# Designing an antibody against the pyocin activator PrtN

An arginine projects from the last helix of PrtN, a pyocin activator protein from Betaproteobacteria, offering a binder both a positive charge and a long flank to rest against.

Target sequence: MANQEIESQRAPCVADELLQTLSNRYGSVLSSKALIKELGYPSAASFHQALARGTVPVPIFKIEHRRGSFALSLDVATWLSRQRAQAITSE

Starting antibody Fv: VH: EVQLQQSGAELVKPGASVKLSCKASGYTSDNPFVHWVKQRPGRGLEWIGRIDLEKGKTKYNLKFKSKATLTVDKPSSTAYMQLSSLTSEDSAVYYCARIELLNYGVDIYWGQGTTLTVSS VL: QAVVTQESALTTSPGETVTLTCRSSTGAITPYHLVNWVQEKPRHLFTGLIGGITYRLPGVPARFSGSLIGNKAALTITGAQTEDEAIYFCALIVRGRIVFGGGTKLTVL

Every structure and binding change here is computed, not measured. Numbering runs sequentially along each chain, and residues without a heavy-chain or light-chain label belong to the target. Each mutant is made from, and compared with, the best design so far, called the reference.

## Heavy-chain Asp30 to Ser and Ile99 to Phe; light-chain Arg95 to Tyr

What comes of removing two charges and adding two rings?

Prediction: Strongly damaging. Originally, heavy-chain Asp30 forms a salt bridge with Arg82, heavy-chain Ile99 touches Thr89, and light-chain Arg95 touches Glu91. The mutant cannot be placed reliably, leaving the cause open.

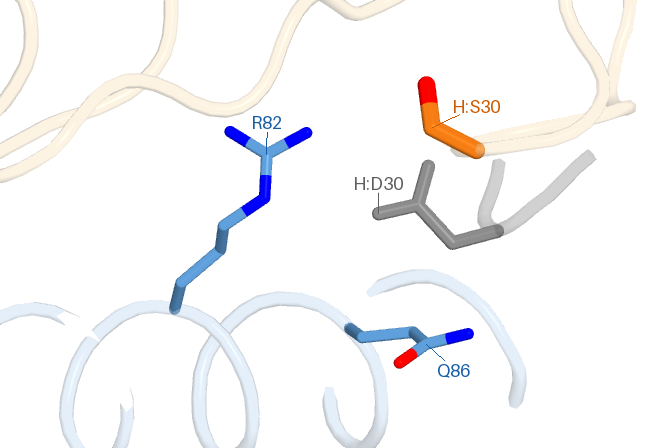
Heavy-chain Asp30 to Ser, overlaid on the reference pose, with the old side chain gray, the new one orange, and target Arg82 and Gln86 blue. Only one of the repeated predictions is pictured each time, with dashes for its possible hydrogen bonds; the text counts only contacts that most of the models share.

## Heavy-chain Leu101 to Ile; light-chain Thr54 to Ile

How do two isoleucines fare?

Prediction: Advantageous, and this becomes the reference. In CDR-H3, heavy-chain Ile101 keeps leucine's contacts with Ala85 and Gln86 and adds packing against Arg82 and Thr89. Light-chain Ile54 rests on Arg10 and Ala11, which threonine only grazes. Better packing plausibly outweighs the loss of the heavy-chain Asp30 salt bridge.

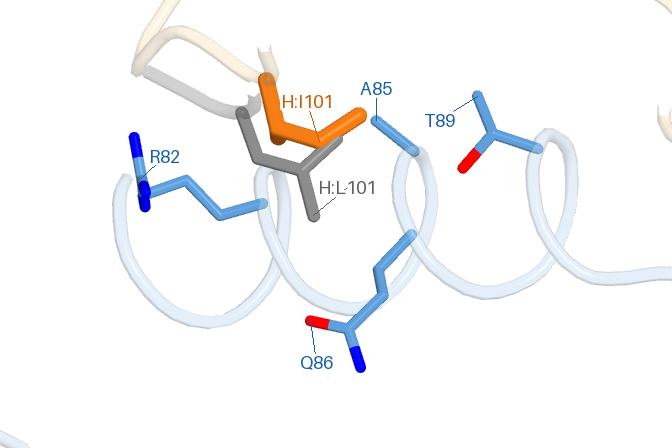
Heavy-chain Leu101 to Ile beside Arg82, Ala85, Gln86 and Thr89.

## Light-chain Ile93 to Glu and Gly96 to Ser

Does a more polar CDR-L3 suit the site?

Prediction: The complex is greatly destabilized, with no dependable structure. In the reference, light-chain Ile93 meets Thr89 and light-chain Gly96 bonds backbone to backbone with Ile88. Burying a charge or crowding that close approach could be responsible.

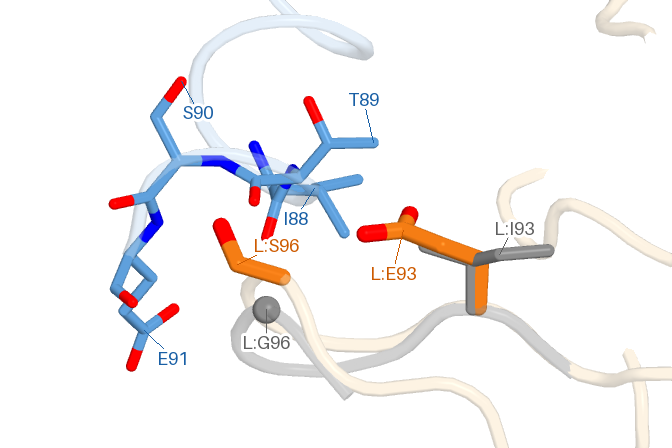
Light-chain Gly96 to Ser and Ile93 to Glu, overlaid near Ile88 and Thr89.

## Light-chain Tyr32 to Asn, Leu34 to Tyr, Ile54 to Tyr and Arg95 to Lys

What if the light chain's tyrosines are redistributed?

Prediction: Strongly damaging. Light-chain Asn32 retains a backbone hydrogen bond to Arg84 but loses tyrosine's bond to Glu17 and its packing against Val14, Glu17 and Arg84. The other new residues all touch the target, making the missing ring a likely culprit.

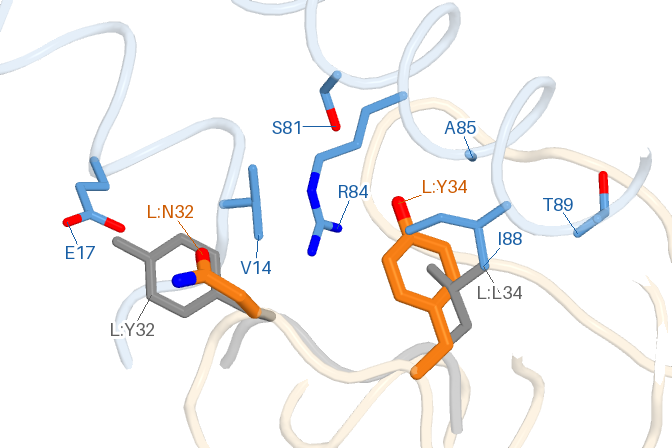
Light-chain Tyr32 to Asn and Leu34 to Tyr near Val14, Glu17, Arg84 and Ile88.

## Heavy-chain Phe33 to Ser, Lys59 to Arg and Tyr104 to Asp; light-chain Pro31 to Ser

How do polar groups compare with rings?

Prediction: Damaging. Heavy-chain Arg59 gains a salt bridge to Glu91, but the replaced rings' packing against Ser90, Pro12, Cys13, Ala15 and Thr78 fades. Heavy-chain Asp104 may also be repelled by nearby Asp16.

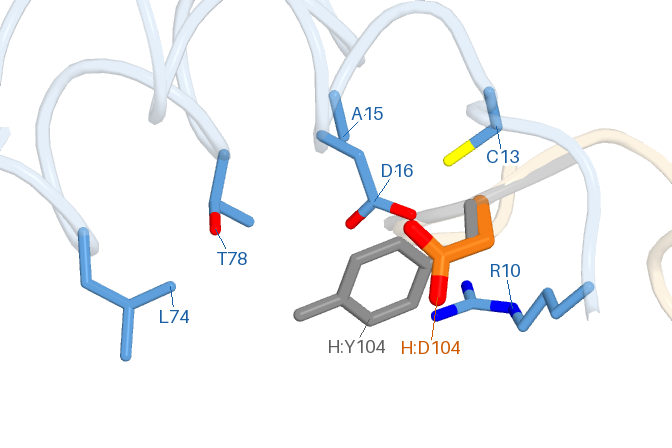
Heavy-chain Tyr104 to Asp near Cys13, Ala15, Asp16 and Thr78.

## Heavy-chain Asp30 to Thr, Leu102 to Glu and Asn103 to Arg

What do neighboring opposite charges do in CDR-H3?

Prediction: This mutant destabilizes the complex. Heavy-chain Asn103 touches Thr78 and hydrogen-bonds to Ser81 and Arg82. Its replacement only skims the surface, perhaps repelled by Arg82, and a new backbone bond from heavy-chain Glu102 to Arg82 apparently cannot compensate.

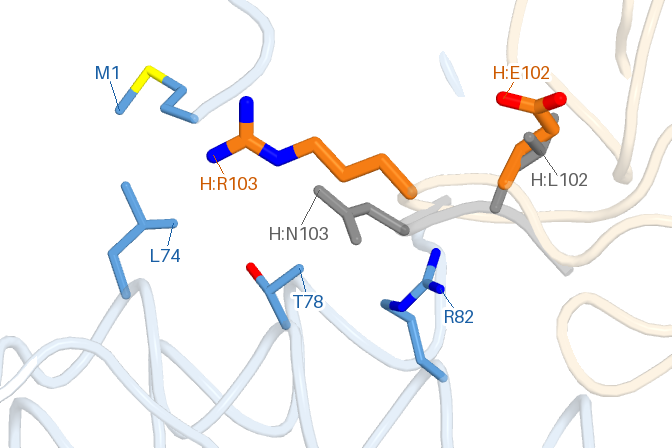
Heavy-chain Asn103 to Arg and Leu102 to Glu near Thr78 and Arg82.

## Heavy-chain Ile101 to Leu; light-chain Tyr32 to Phe, Ile53 to Gln and Val94 to Thr

What follows when leucine returns alongside three light-chain substitutions?

Prediction: Strongly damaging. The antibody shifts, heavy-chain Leu101 loses Thr89, and light-chain Phe32, lacking a hydroxyl, loses Glu17. The other two positions have little contact before or after, so these losses seem the likelier explanation.

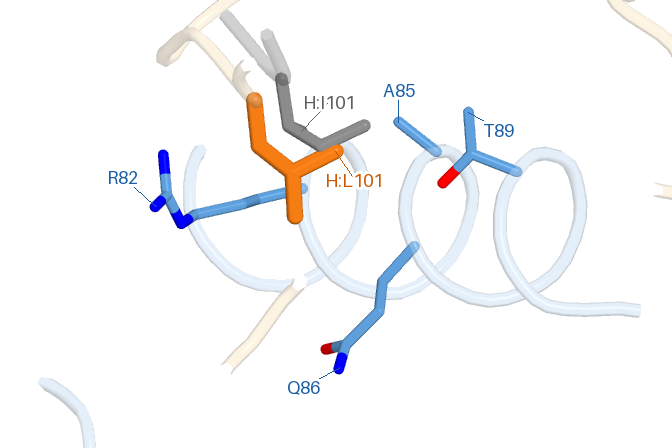
Heavy-chain Ile101 to Leu beside Arg82, Ala85, Gln86 and Thr89.

## Heavy-chain Leu102 to Gln; light-chain Leu34 to Ala and Gly96 to Ala

How are a glutamine and two alanines received?

Prediction: They sharply destabilize the complex, and its arrangement is uncertain. Shortening light-chain Leu34 may sacrifice packing against Ala85 and Ile88, while adding a methyl to light-chain Gly96 may disturb its backbone bond.

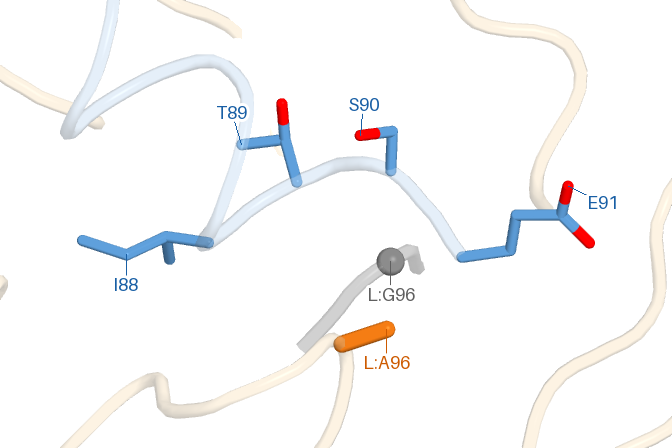
Light-chain Gly96 to Ala near Ile88 through Glu91.

## Heavy-chain Phe33 to Trp and Asn103 to Leu

Does extra hydrophobic bulk help?

Prediction: Severely damaging, with no trustworthy placement. Leucine cannot reproduce asparagine's side-chain hydrogen bond to Arg82, and tryptophan may be too large where phenylalanine meets Ser90.

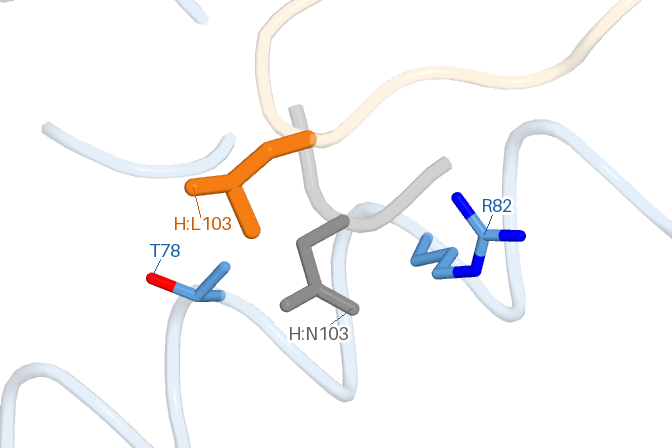
Heavy-chain Asn103 to Leu near Thr78 and Arg82.

## Heavy-chain Arg50 to Met and Tyr104 to Lys; light-chain Tyr32 to Asn and Ile54 to Lys

What happens when positive charge moves between loops?

Prediction: The set strongly destabilizes the complex. Its new contacts are uncertain, but it removes the light-chain Tyr32 ring and heavy-chain Arg50, which hydrogen-bonds to the backbone of Thr89, Ser90 and Glu91. Either loss could matter.

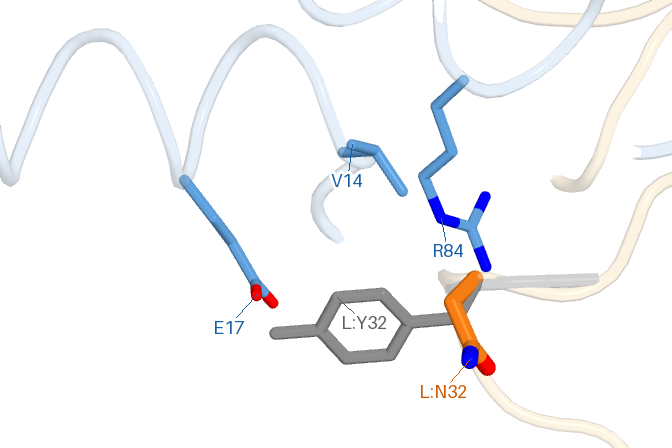
Light-chain Tyr32 to Asn, overlaid near Val14, Glu17 and Arg84.

## Heavy-chain Asp30 to Thr and Phe33 to Trp; light-chain Leu34 to Val

Can both chains' first CDRs be reshaped this way?

Prediction: Heavily damaging, and no reliable complex emerges. Valine may fall short of leucine's partners, Ala85 and Ile88, or tryptophan may crowd Ser90. Neither is tested alone.

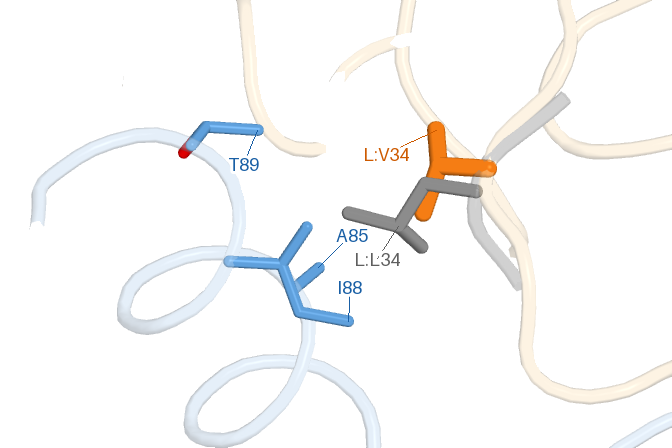
Light-chain Leu34 to Val near Ala85, Ile88 and Thr89.

## Heavy-chain Phe33 to Tyr, Asn103 to Asp and Tyr104 to Lys; light-chain Pro31 to Asn

What do two charges and two polar groups bring?

Prediction: They stabilize the complex, and all four enter the reference. Heavy-chain Asp103 turns a hydrogen bond with Arg82 into a salt bridge, while heavy-chain Lys104 trades some packing for a bridge to Asp16. Light-chain Asn31 replaces proline's packing against Pro12 with hydrogen bonds to that residue's backbone and to Glu17. Heavy-chain Tyr33 still meets Ser90.

Complementary charges probably contribute, though no substitution is isolated. The same lysine appears in an earlier, strongly damaging mutant, suggesting that its companions matter.

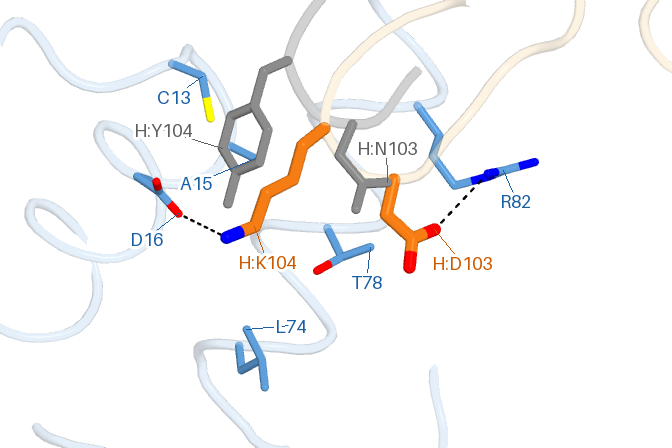
Heavy-chain Asn103 to Asp and Tyr104 to Lys near Asp16, Thr78 and Arg82.

## Heavy-chain Ile101 to Glu and Val106 to Gln; light-chain Asn31 to Trp and Val94 to Leu

What about more polarity in CDR-H3 and more light-chain bulk?

Prediction: Strongly damaging, leaving the geometry unresolved. Although Arg82 is close, glutamate puts a charge where isoleucine nestles against Ala85 and Thr89. Tryptophan probably also forfeits the hydrogen bonds of light-chain Asn31.

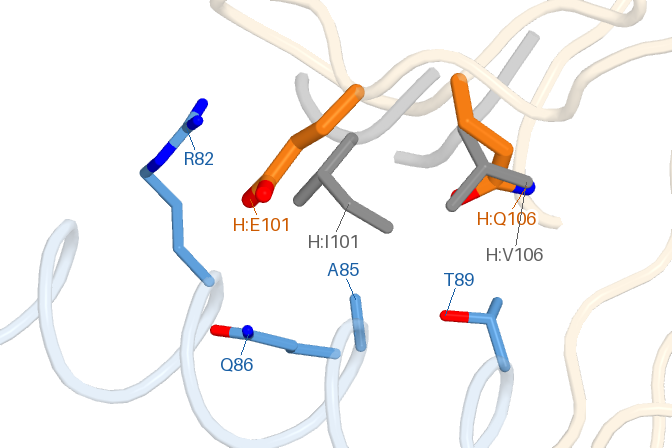
Heavy-chain Ile101 to Glu and Val106 to Gln, overlaid near Arg82, Ala85 and Thr89.

## Light-chain His33 to Asn, Ile53 to Thr and Arg95 to Lys

How do three smaller side chains fare?

Prediction: Advantageous, so all three are carried forward. Light-chain Lys95 keeps the backbone bond to Ile88 but loses Glu91, and the other two make little or no contact before or after. Elsewhere, heavy-chain Lys104 gains Ala15 and light-chain Tyr32 regains packing against Arg84. The substituted residues' own contacts do not explain the gain.

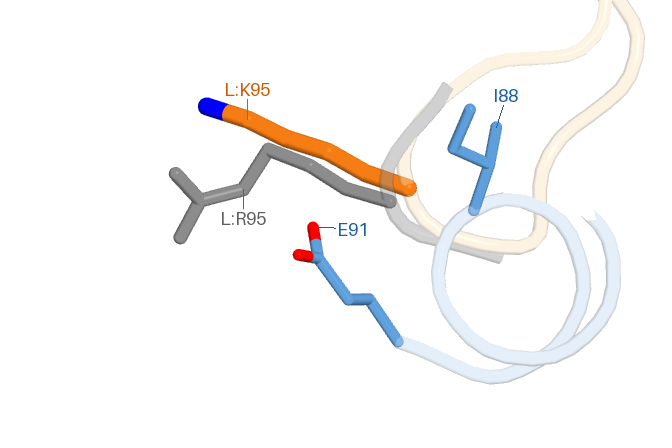
Light-chain Arg95 to Lys near Ile88 and Glu91.

## Heavy-chain Asp30 to Glu and Asp103 to His; light-chain Asn31 to Tyr and Tyr32 to Arg

Does a different set of polar residues fit?

Prediction: It greatly destabilizes the complex. No convincing structure results, but histidine likely breaks the Arg82 salt bridge, and both replaced light-chain residues are hydrogen-bond partners of Glu17.

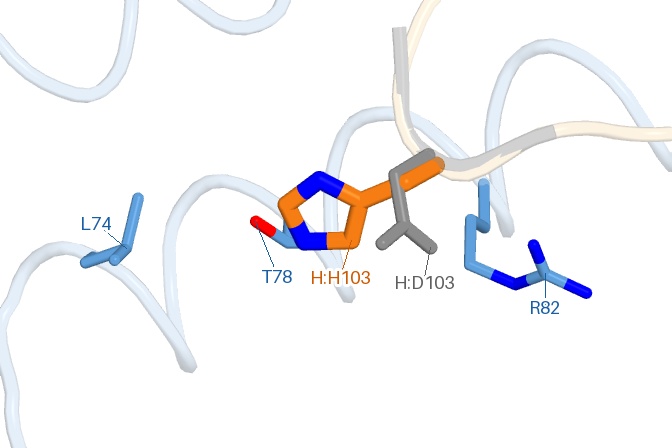
Heavy-chain Asp103 to His, overlaid near Leu74, Thr78 and Arg82.

## What PrtN wants from a binder

The best design is the reference completed by light-chain His33 to Asn, Ile53 to Thr and Arg95 to Lys. Together, its nine substitutions are predicted to stabilize the complex greatly relative to the start.

Final sequences: VH: EVQLQQSGAELVKPGASVKLSCKASGYTSDNPYVHWVKQRPGRGLEWIGRIDLEKGKTKYNLKFKSKATLTVDKPSSTAYMQLSSLTSEDSAVYYCARIEILDKGVDIYWGQGTTLTVSS VL: QAVVTQESALTTSPGETVTLTCRSSTGAITNYNLVNWVQEKPRHLFTGLIGGTIYRLPGVPARFSGSLIGNKAALTITGAQTEDEAIYFCALIVKGRIVFGGGTKLTVL

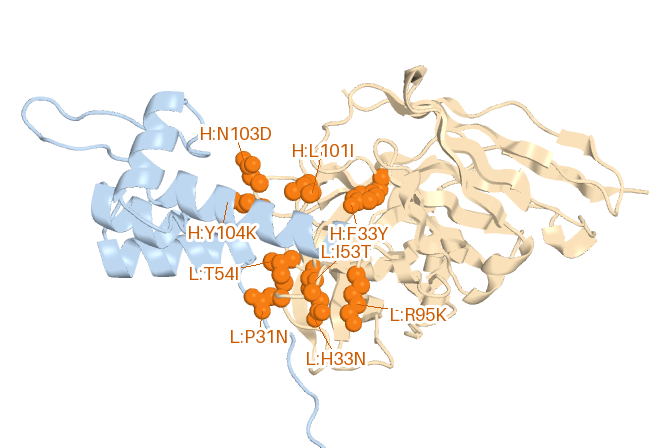
The final complex, with the target pale blue, the binder pale orange and substituted side chains as orange spheres.

Because substitutions come in groups, each position's preference is an inference. In CDR-H3, the predictions favor a branched hydrophobe, heavy-chain Ile101, against the last helix, with acidic heavy-chain Asp103 facing Arg82 and basic heavy-chain Lys104 facing Asp16. They favor hydrogen-bond donors for Glu17, supplied by light-chain Asn31 and Tyr32, whose ring also spans Val14 and Arg84.

Around Ile88 and Thr89, they favor aliphatic side chains (light-chain Leu34 and Ile93, heavy-chain Ile99) and tiny light-chain Gly96. Heavy-chain Tyr33 lays a ring against Ser90, while heavy-chain Arg50 and Lys59 donate hydrogen bonds to the target's terminal backbone.

The predictions disfavor combinations that put like charges opposite Arg82 or Asp16, place acids at hydrophobic contacts, strip the ring or hydroxyl from light-chain Tyr32, shorten light-chain Leu34, enlarge light-chain Gly96, or bring tryptophan to heavy-chain position 33.